# Mutating a nanobody against a DUF3572 protein

The target is a DUF3572 domain-containing protein from Pacificimonas.

Target sequence: MLQSGSQDAQIVALRALTYILTEEKRAARFLSLTGYGVDDLRQAADSPQVQQAVFAFLAGYEPDLLGCAEELDMTPEELAAYAQPDRAEI

Starting nanobody, numbered sequentially along the chain: QVQLQESGGGLVQAGGSLRLSCAASGSISSLLLYGWYRQAPGKQRELVAVIIEEHGGYADSVKGRFTISRDNAKNTVYLQMDSLRPEDTAVYYCNAISVGSGGGNYWGQGTQVTVSS

Predicted structure:
Amino acid sequence: MLQSGSQDAQIVALRALTYILTEEKRAARFLSLTGYGVDDLRQAADSPQVQQAVFAFLAGYEPDLLGCAEELDMTPEELAAYAQPDRAEI
Amino acid sequence: QVQLQESGGGLVQAGGSLRLSCAASGSISSLLLYGWYRQAPGKQRELVAVIIEEHGGYADSVKGRFTISRDNAKNTVYLQMDSLRPEDTAVYYCNAISVGSGGGNYWGQGTQVTVSS
Repeated sequence: MLQSGSQDAQIVALRALTYILTEEKRAARFLSLTGYGVDDLRQAADSPQVQQAVFAFLAGYEPDLLGCAEELDMTPEELAAYAQPDRAEI
Repeated sequence: QVQLQESGGGLVQAGGSLRLSCAASGSISSLLLYGWYRQAPGKQRELVAVIIEEHGGYADSVKGRFTISRDNAKNTVYLQMDSLRPEDTAVYYCNAISVGSGGGNYWGQGTQVTVSS
């Protein structure tokens, strides 16, 4: 059964992280807000914590969300949904 | 300073395969991620694939057909392109990113891929 969630979110998060890091001011904001260093991202880029940080960063500033959605060929609504991952426990 | 050199482009028939290479040189130890972008005439450059360490991500249009990989010993990133279609025709660009003080966003000069029907 295909689950639109953890694996899709990991792939989308990597693409979104690429978007965040391709522009210097955007990258600096992300690193400052998260406190991540380069080695943290190398070791944990696929972690749930980094994935959530990426999506929260985009959801927190509409111009970044819109720009990322365009780059990823997604609607802003589709991309924003990843900031609220499936909450199966509730 | 990082220099990126693409190679492996060319003309191929639909259904065929190509392997693009991107050799990185210079201050490459600071690089965090690599990406492949493509740009067809009259269109904006689009992200096709990205890799950080062993984790790759792909645009929906190429999932299952393209594979990004790294060879750290050769400082080279590859894009294996299988089941090629005419709509894959574009100039393909290698991208590499370093972050932190003195970080940069580096691009190659591009390699043409043409898929004939």

All structures and effects described here came from computational prediction, and none was measured.

## CDR1 and CDR2 near target R42 and T18

Round 1 made E53->H in the binder's CDR2, where the glutamate lay against target R42. Predicted affinity fell sharply. The variant had no reliable pose, but losing a negative charge beside an arginine is a plausible cause.

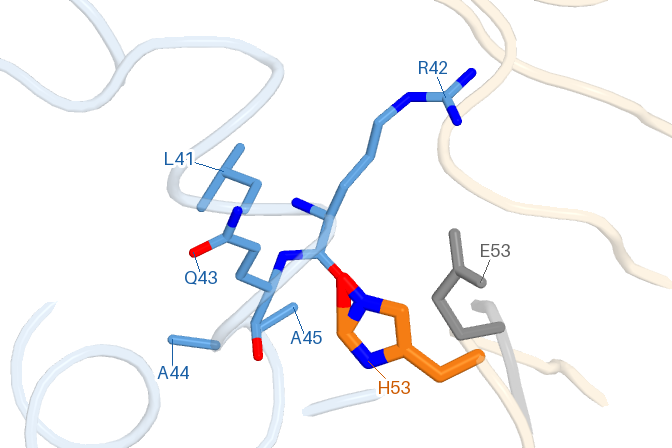
E53->H near target R42 and A45, with the old side chain gray, the new one orange and target residues blue. Each close-up shows one of several predicted models, with close polar atoms joined by dashes; only those that persist from model to model count as bonds in the text.

Round 2 tried L33->F in CDR1, replacing a leucine that rested on target T18. This was computed to be strongly unfavorable. The complex could not be modelled with confidence; perhaps the rigid ring was too bulky to sit against the target helix.

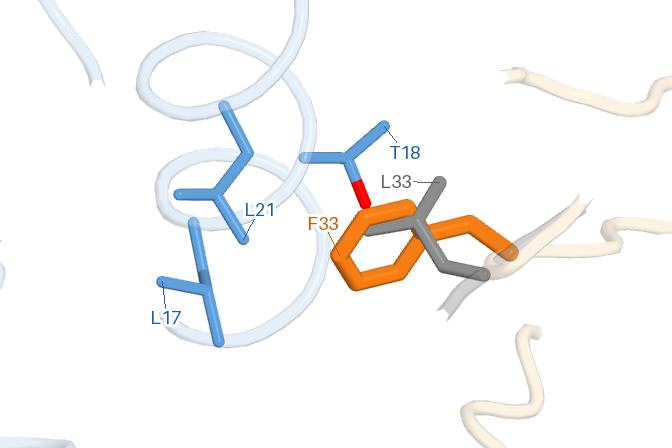
L33->F beside target L17, T18 and L21.

Round 3 combined S29->E/L32->Y in CDR1. The backbone of S29 had hydrogen-bonded to target R42, while L32 touched target L41 and R42. The pair was predicted to be deleterious. Its placement was uncertain, and neither mutation could be blamed individually.

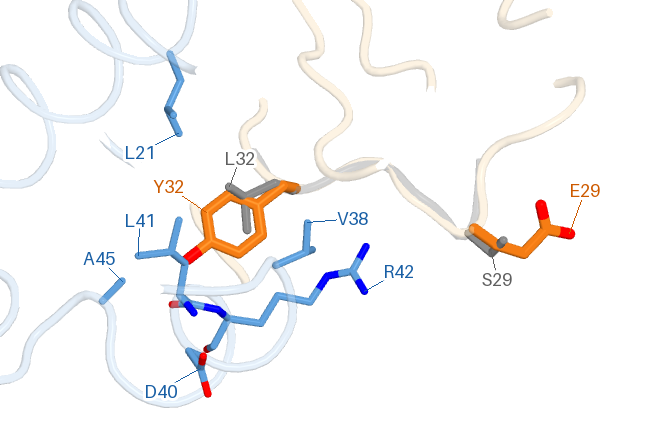
S29->E/L32->Y laid onto the earlier design's pose, near target V38, L41 and R42.

## The CDR3 loop and the CDR2 flank

Round 4 introduced G103->V at a CDR3 glycine with no consistent target contact. Predicted affinity rose, and the variant became the baseline. The valine reached target A27, although binder I52 lost touch with target L14. A small hydrophobic side chain probably covered surface that glycine had left bare.

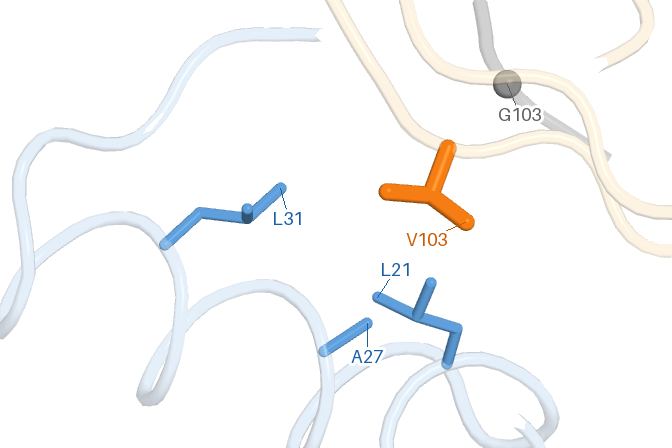
G103->V with target L21, A27 and L31.

In round 5, A59->W/N95->T altered a CDR2 alanine that grazed target R15 and a CDR3 asparagine that brushed target T18 and T22. The combination was computed to be unfavorable and was dropped. W59 lay against target R15 and D73, while T95 made no lasting contact. The added tryptophan contacts did not secure a gain, and either mutation could have carried the cost.

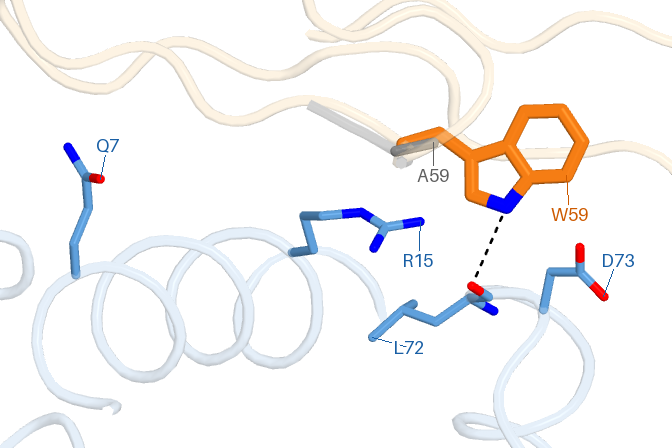
A59->W near target R15, L72 and D73.

Round 6 paired H55->M/A59->Q in CDR2, where H55 rested on target A45 and A59 skimmed target R15. The predicted effect was neutral, leaving the baseline in place. M55 extended to target Q10 and L14 as well as A45, and Q59 still only skimmed R15. The wider contact may have been too exposed to add much.

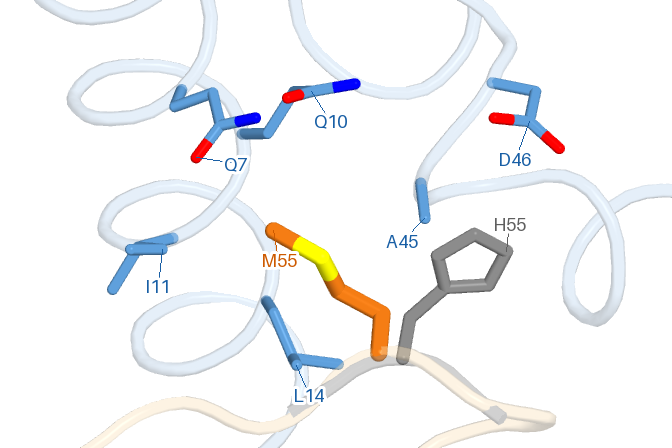
H55->M with target Q10, L14 and A45.

Round 7 made I52->L in CDR2, at an isoleucine then leaning on target R42. The mutation was predicted to be beneficial and was carried forward. L52 settled against target L14 and A44, and binder L33 shifted from target T18 to L17. Leucine branches farther from the backbone than isoleucine, which likely gave a better fit to this nonpolar patch.

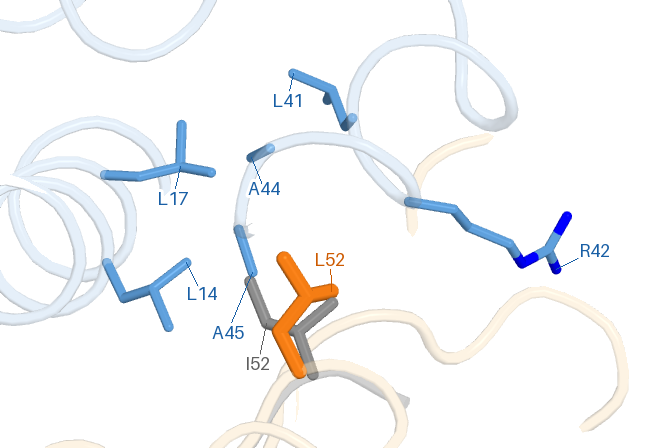
I52->L among target L14, R42 and A44.

Round 8 applied G56->T/G57->A to CDR2. Both glycines lightly touched target I11, and G57 also grazed R15. Predicted affinity held level, so the pair was not kept. A57 met target L14 and R15, while T56 only brushed L14. Binder L47 and V50 lost target R15, and binder L52 lost target A44, so gains and losses may have cancelled.

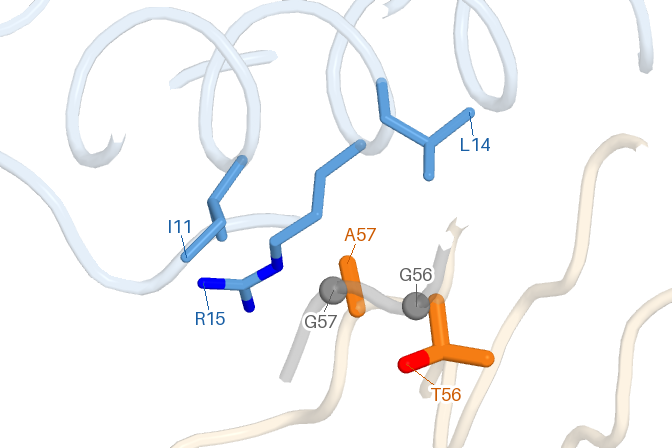
G56->T/G57->A beside target I11, L14 and R15.

Round 9 tested G57->A/G104->T, joining the CDR2 glycine near target I11 and R15 with a CDR3 glycine that had no stable contact. This pair was computed to be favorable and formed the new baseline. A57 nestled against target I11 and R15, while binder L47 and V50 again lost R15, and V50 also lost target L14.

T104 itself stayed clear of the target, but binder V103 added target L21 and L31, and binder N105 hydrogen-bonded to the backbone of target L21. Replacing flexible glycines may have steadied the loops. Neither mutation was tested alone, so the credit belonged to the pair.

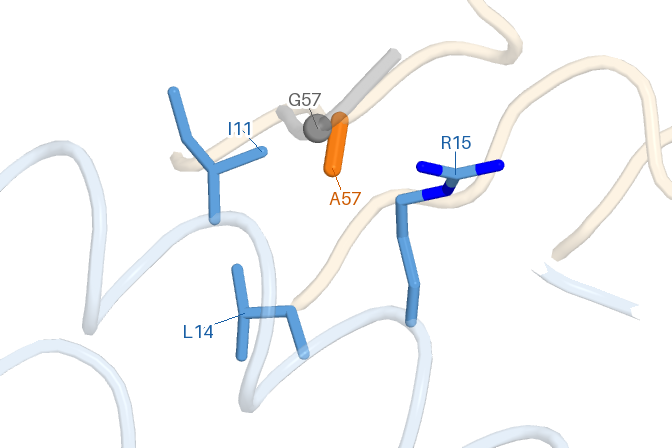
G57->A with target I11, L14 and R15.

## Aliphatic side chains in the three loops

Round 10 made L32->E in CDR1, where the leucine covered target V38, L41 and R42. Predicted affinity fell. E32 found no steady partner, and the backbone hydrogen bonds from binder S29 and L31 to target R42 disappeared. Despite the nearby positive charge, this site seemed to need a nonpolar side chain to hold the loop in place.

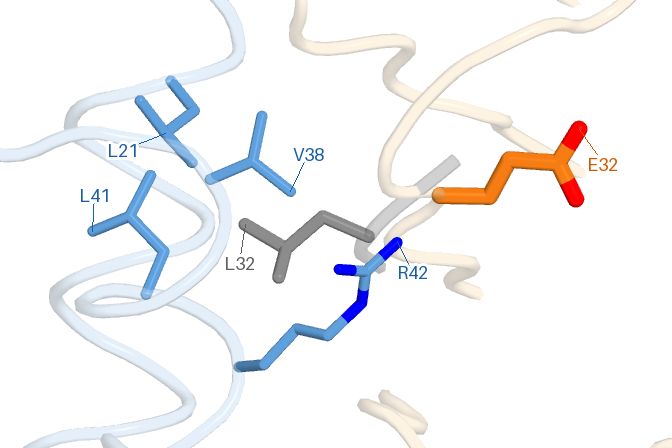
L32->E near target V38, L41 and R42.

In round 11, L52->D replaced the CDR2 leucine seated on target L14 and A44. The mutation was predicted to be highly deleterious. D52 retained L14 but lost A44, and binder L33 left target L17. Placing a carboxylate against nonpolar residues probably cost it water without supplying a polar partner.

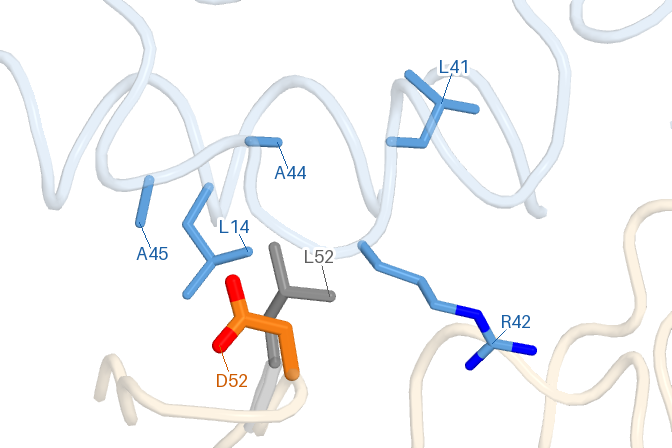
L52->D among target L14, R42 and A44.

Round 12 tried V103->F at the CDR3 valine touching target L21, A27 and L31. A large drop in predicted affinity followed. F103 kept L21 and A27 but lost L31, and the hydrogen bond from binder N105 moved from the backbone of target L21 to that of T22. The site apparently had room for valine, whereas a ring disturbed the loop's fit.

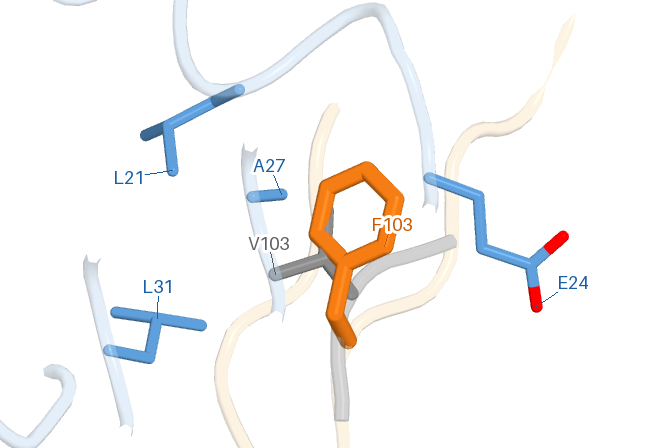
V103->F with target L21, A27 and L31.

## The CDR2 edge and the neighboring nonpolar surface

Round 13 made Y58->S in CDR2, where the tyrosine made only glancing contact with target R15. The change was predicted to be neutral and was not adopted. S58 faintly touched target I11 and R15, suggesting that the aromatic ring had contributed little.

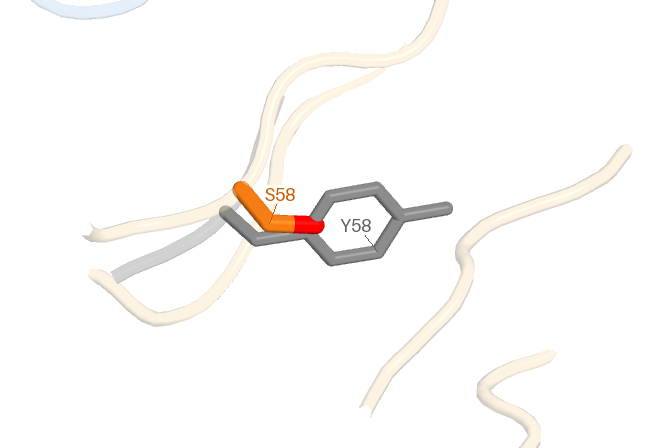
Y58->S, with no target residue close enough to be drawn.

Round 14 returned to that tyrosine at the fringe of target R15 with Y58->I. Predicted affinity barely moved, and the baseline stood. Like serine, isoleucine only grazed target I11 and R15. Aromatic, polar and aliphatic residues all fared alike, as expected of a side chain largely outside the interface.

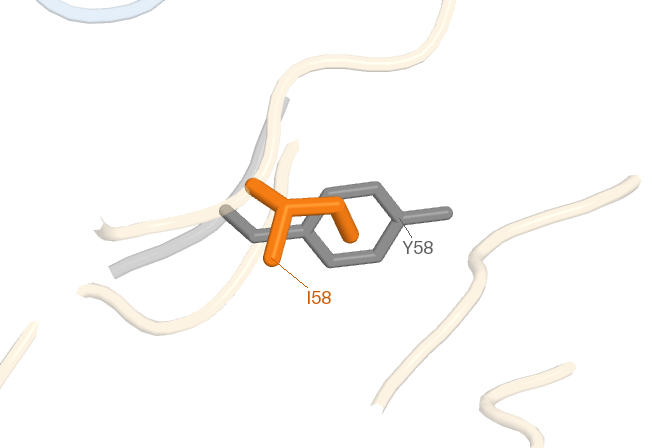
Y58->I, with no target residue near enough to appear.

Round 15 combined L33->V in CDR1 with I97->L in CDR3, whose original side chains contacted target L17 and L21, respectively. Together they were computed to be unfavorable. V33 lost L17 and merely brushed target T18, while L97 touched both T18 and L21. Binder L52 also lost target A44, and binder V103 lost target L31. Valine may have been too short, though the two mutations' effects could not be separated.

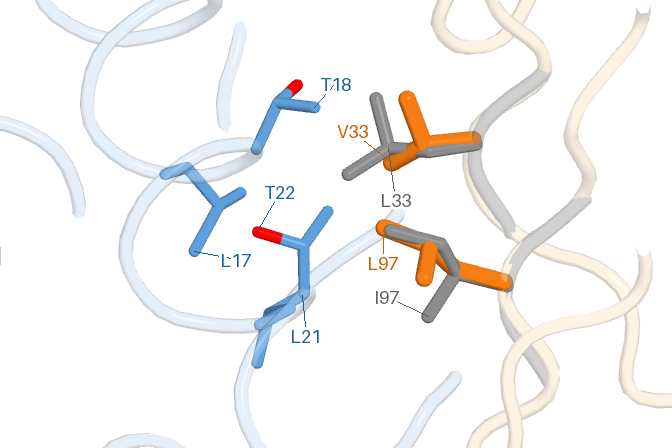
L33->V/I97->L against target L17, T18 and L21.

Round 16 introduced H55->F at the CDR2 histidine resting on target A45. The computed effect was negligible, so histidine stayed. F55 spread across target Q10, I11, L14 and A45. As with the earlier methionine, broader contact brought no predicted gain, perhaps because this position lay at the rim.

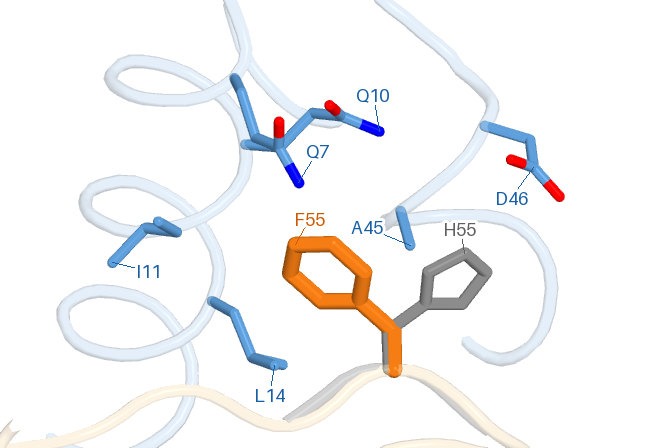
H55->F with target Q10, I11, L14 and A45.

In round 17, L52->G removed the CDR2 side chain that contacted target L14 and A44. Predicted affinity fell steeply. G52 made no persistent contact, and binder V50 reaching target L14 did not compensate. Since glycine carries no charge, the result suggested that filling this space mattered in itself.

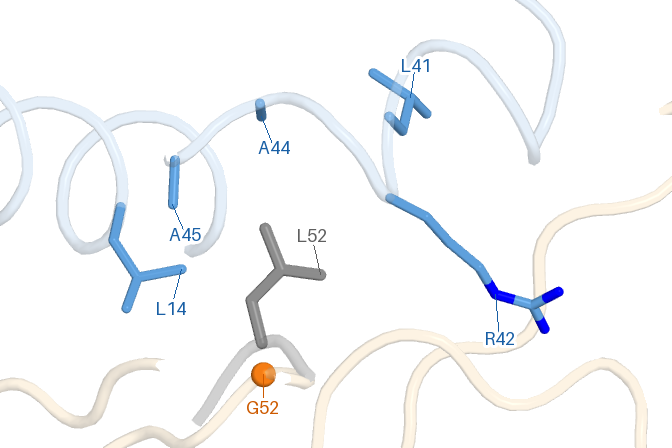
L52->G near target L14, R42 and A44.

Round 18 made L32->D at the CDR1 leucine lying over target V38, L41 and R42. This was predicted to be deleterious. Like glutamate, aspartate made no stable contact, and binder S29 and L31 lost their backbone hydrogen bonds to target R42. Both acids gave the same pattern, pointing to the loss of leucine's nonpolar packing as the likely cause.

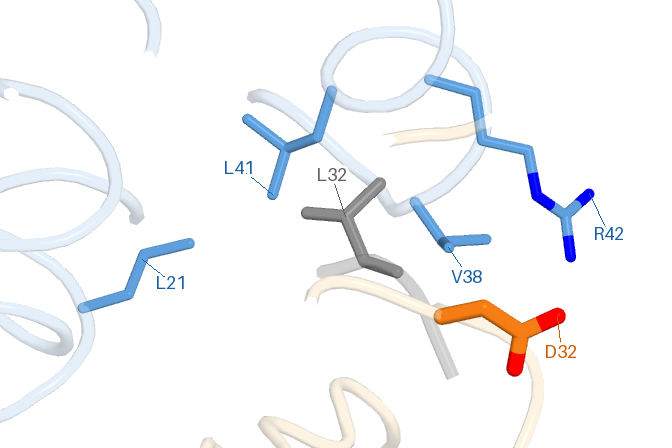
L32->D near target V38, L41 and R42.

## The whole interface

The best design was the baseline from round 9, carrying I52->L/G57->A/V103 in place of G103, and G104->T. Its predicted affinity was far higher than that of the starting nanobody, and its interface was modelled with confidence.

Final nanobody: QVQLQESGGGLVQAGGSLRLSCAASGSISSLLLYGWYRQAPGKQRELVAVILEEHGAYADSVKGRFTISRDNAKNTVYLQMDSLRPEDTAVYYCNAISVGSGVTNYWGQGTQVTVSS

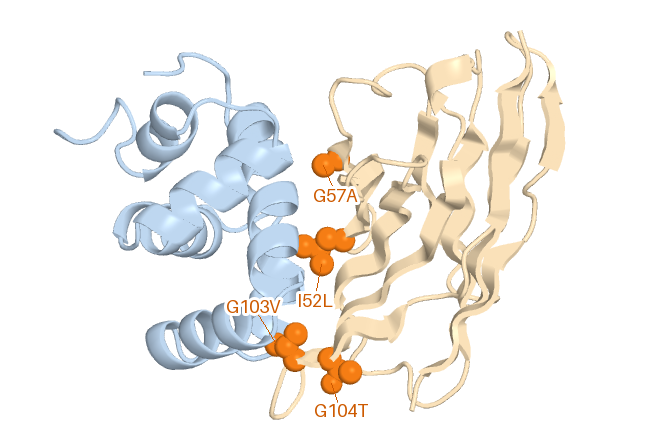
The final complex, with the target pale blue, the binder pale orange and side chains that differ from the start as orange spheres.

The predictions favored medium-sized aliphatic side chains on the target's nonpolar helical surface. On the binder, that meant L32 against target V38, L41 and R42, L52 against target L14 and A44, and V103 against target L21, A27 and L31. Binder L33 on target L17 and binder I97 on target L21 fitted the same pattern. Binder A57, on target I11 and R15, was favored in combination with T104.

The preferred polar contacts centered on target R42, which formed a salt bridge with binder E53 and hydrogen bonds with the backbones of binder S29 and L31. Binder N105 also bonded to the backbone of target L21.

The predictions argued against acids at binder positions 32 and 52, glycine at 52, histidine at 53, and phenylalanine at 33 or 103. Binder positions 55 and 58 tolerated the replacements tried, but extra contact at 55 did not raise predicted affinity.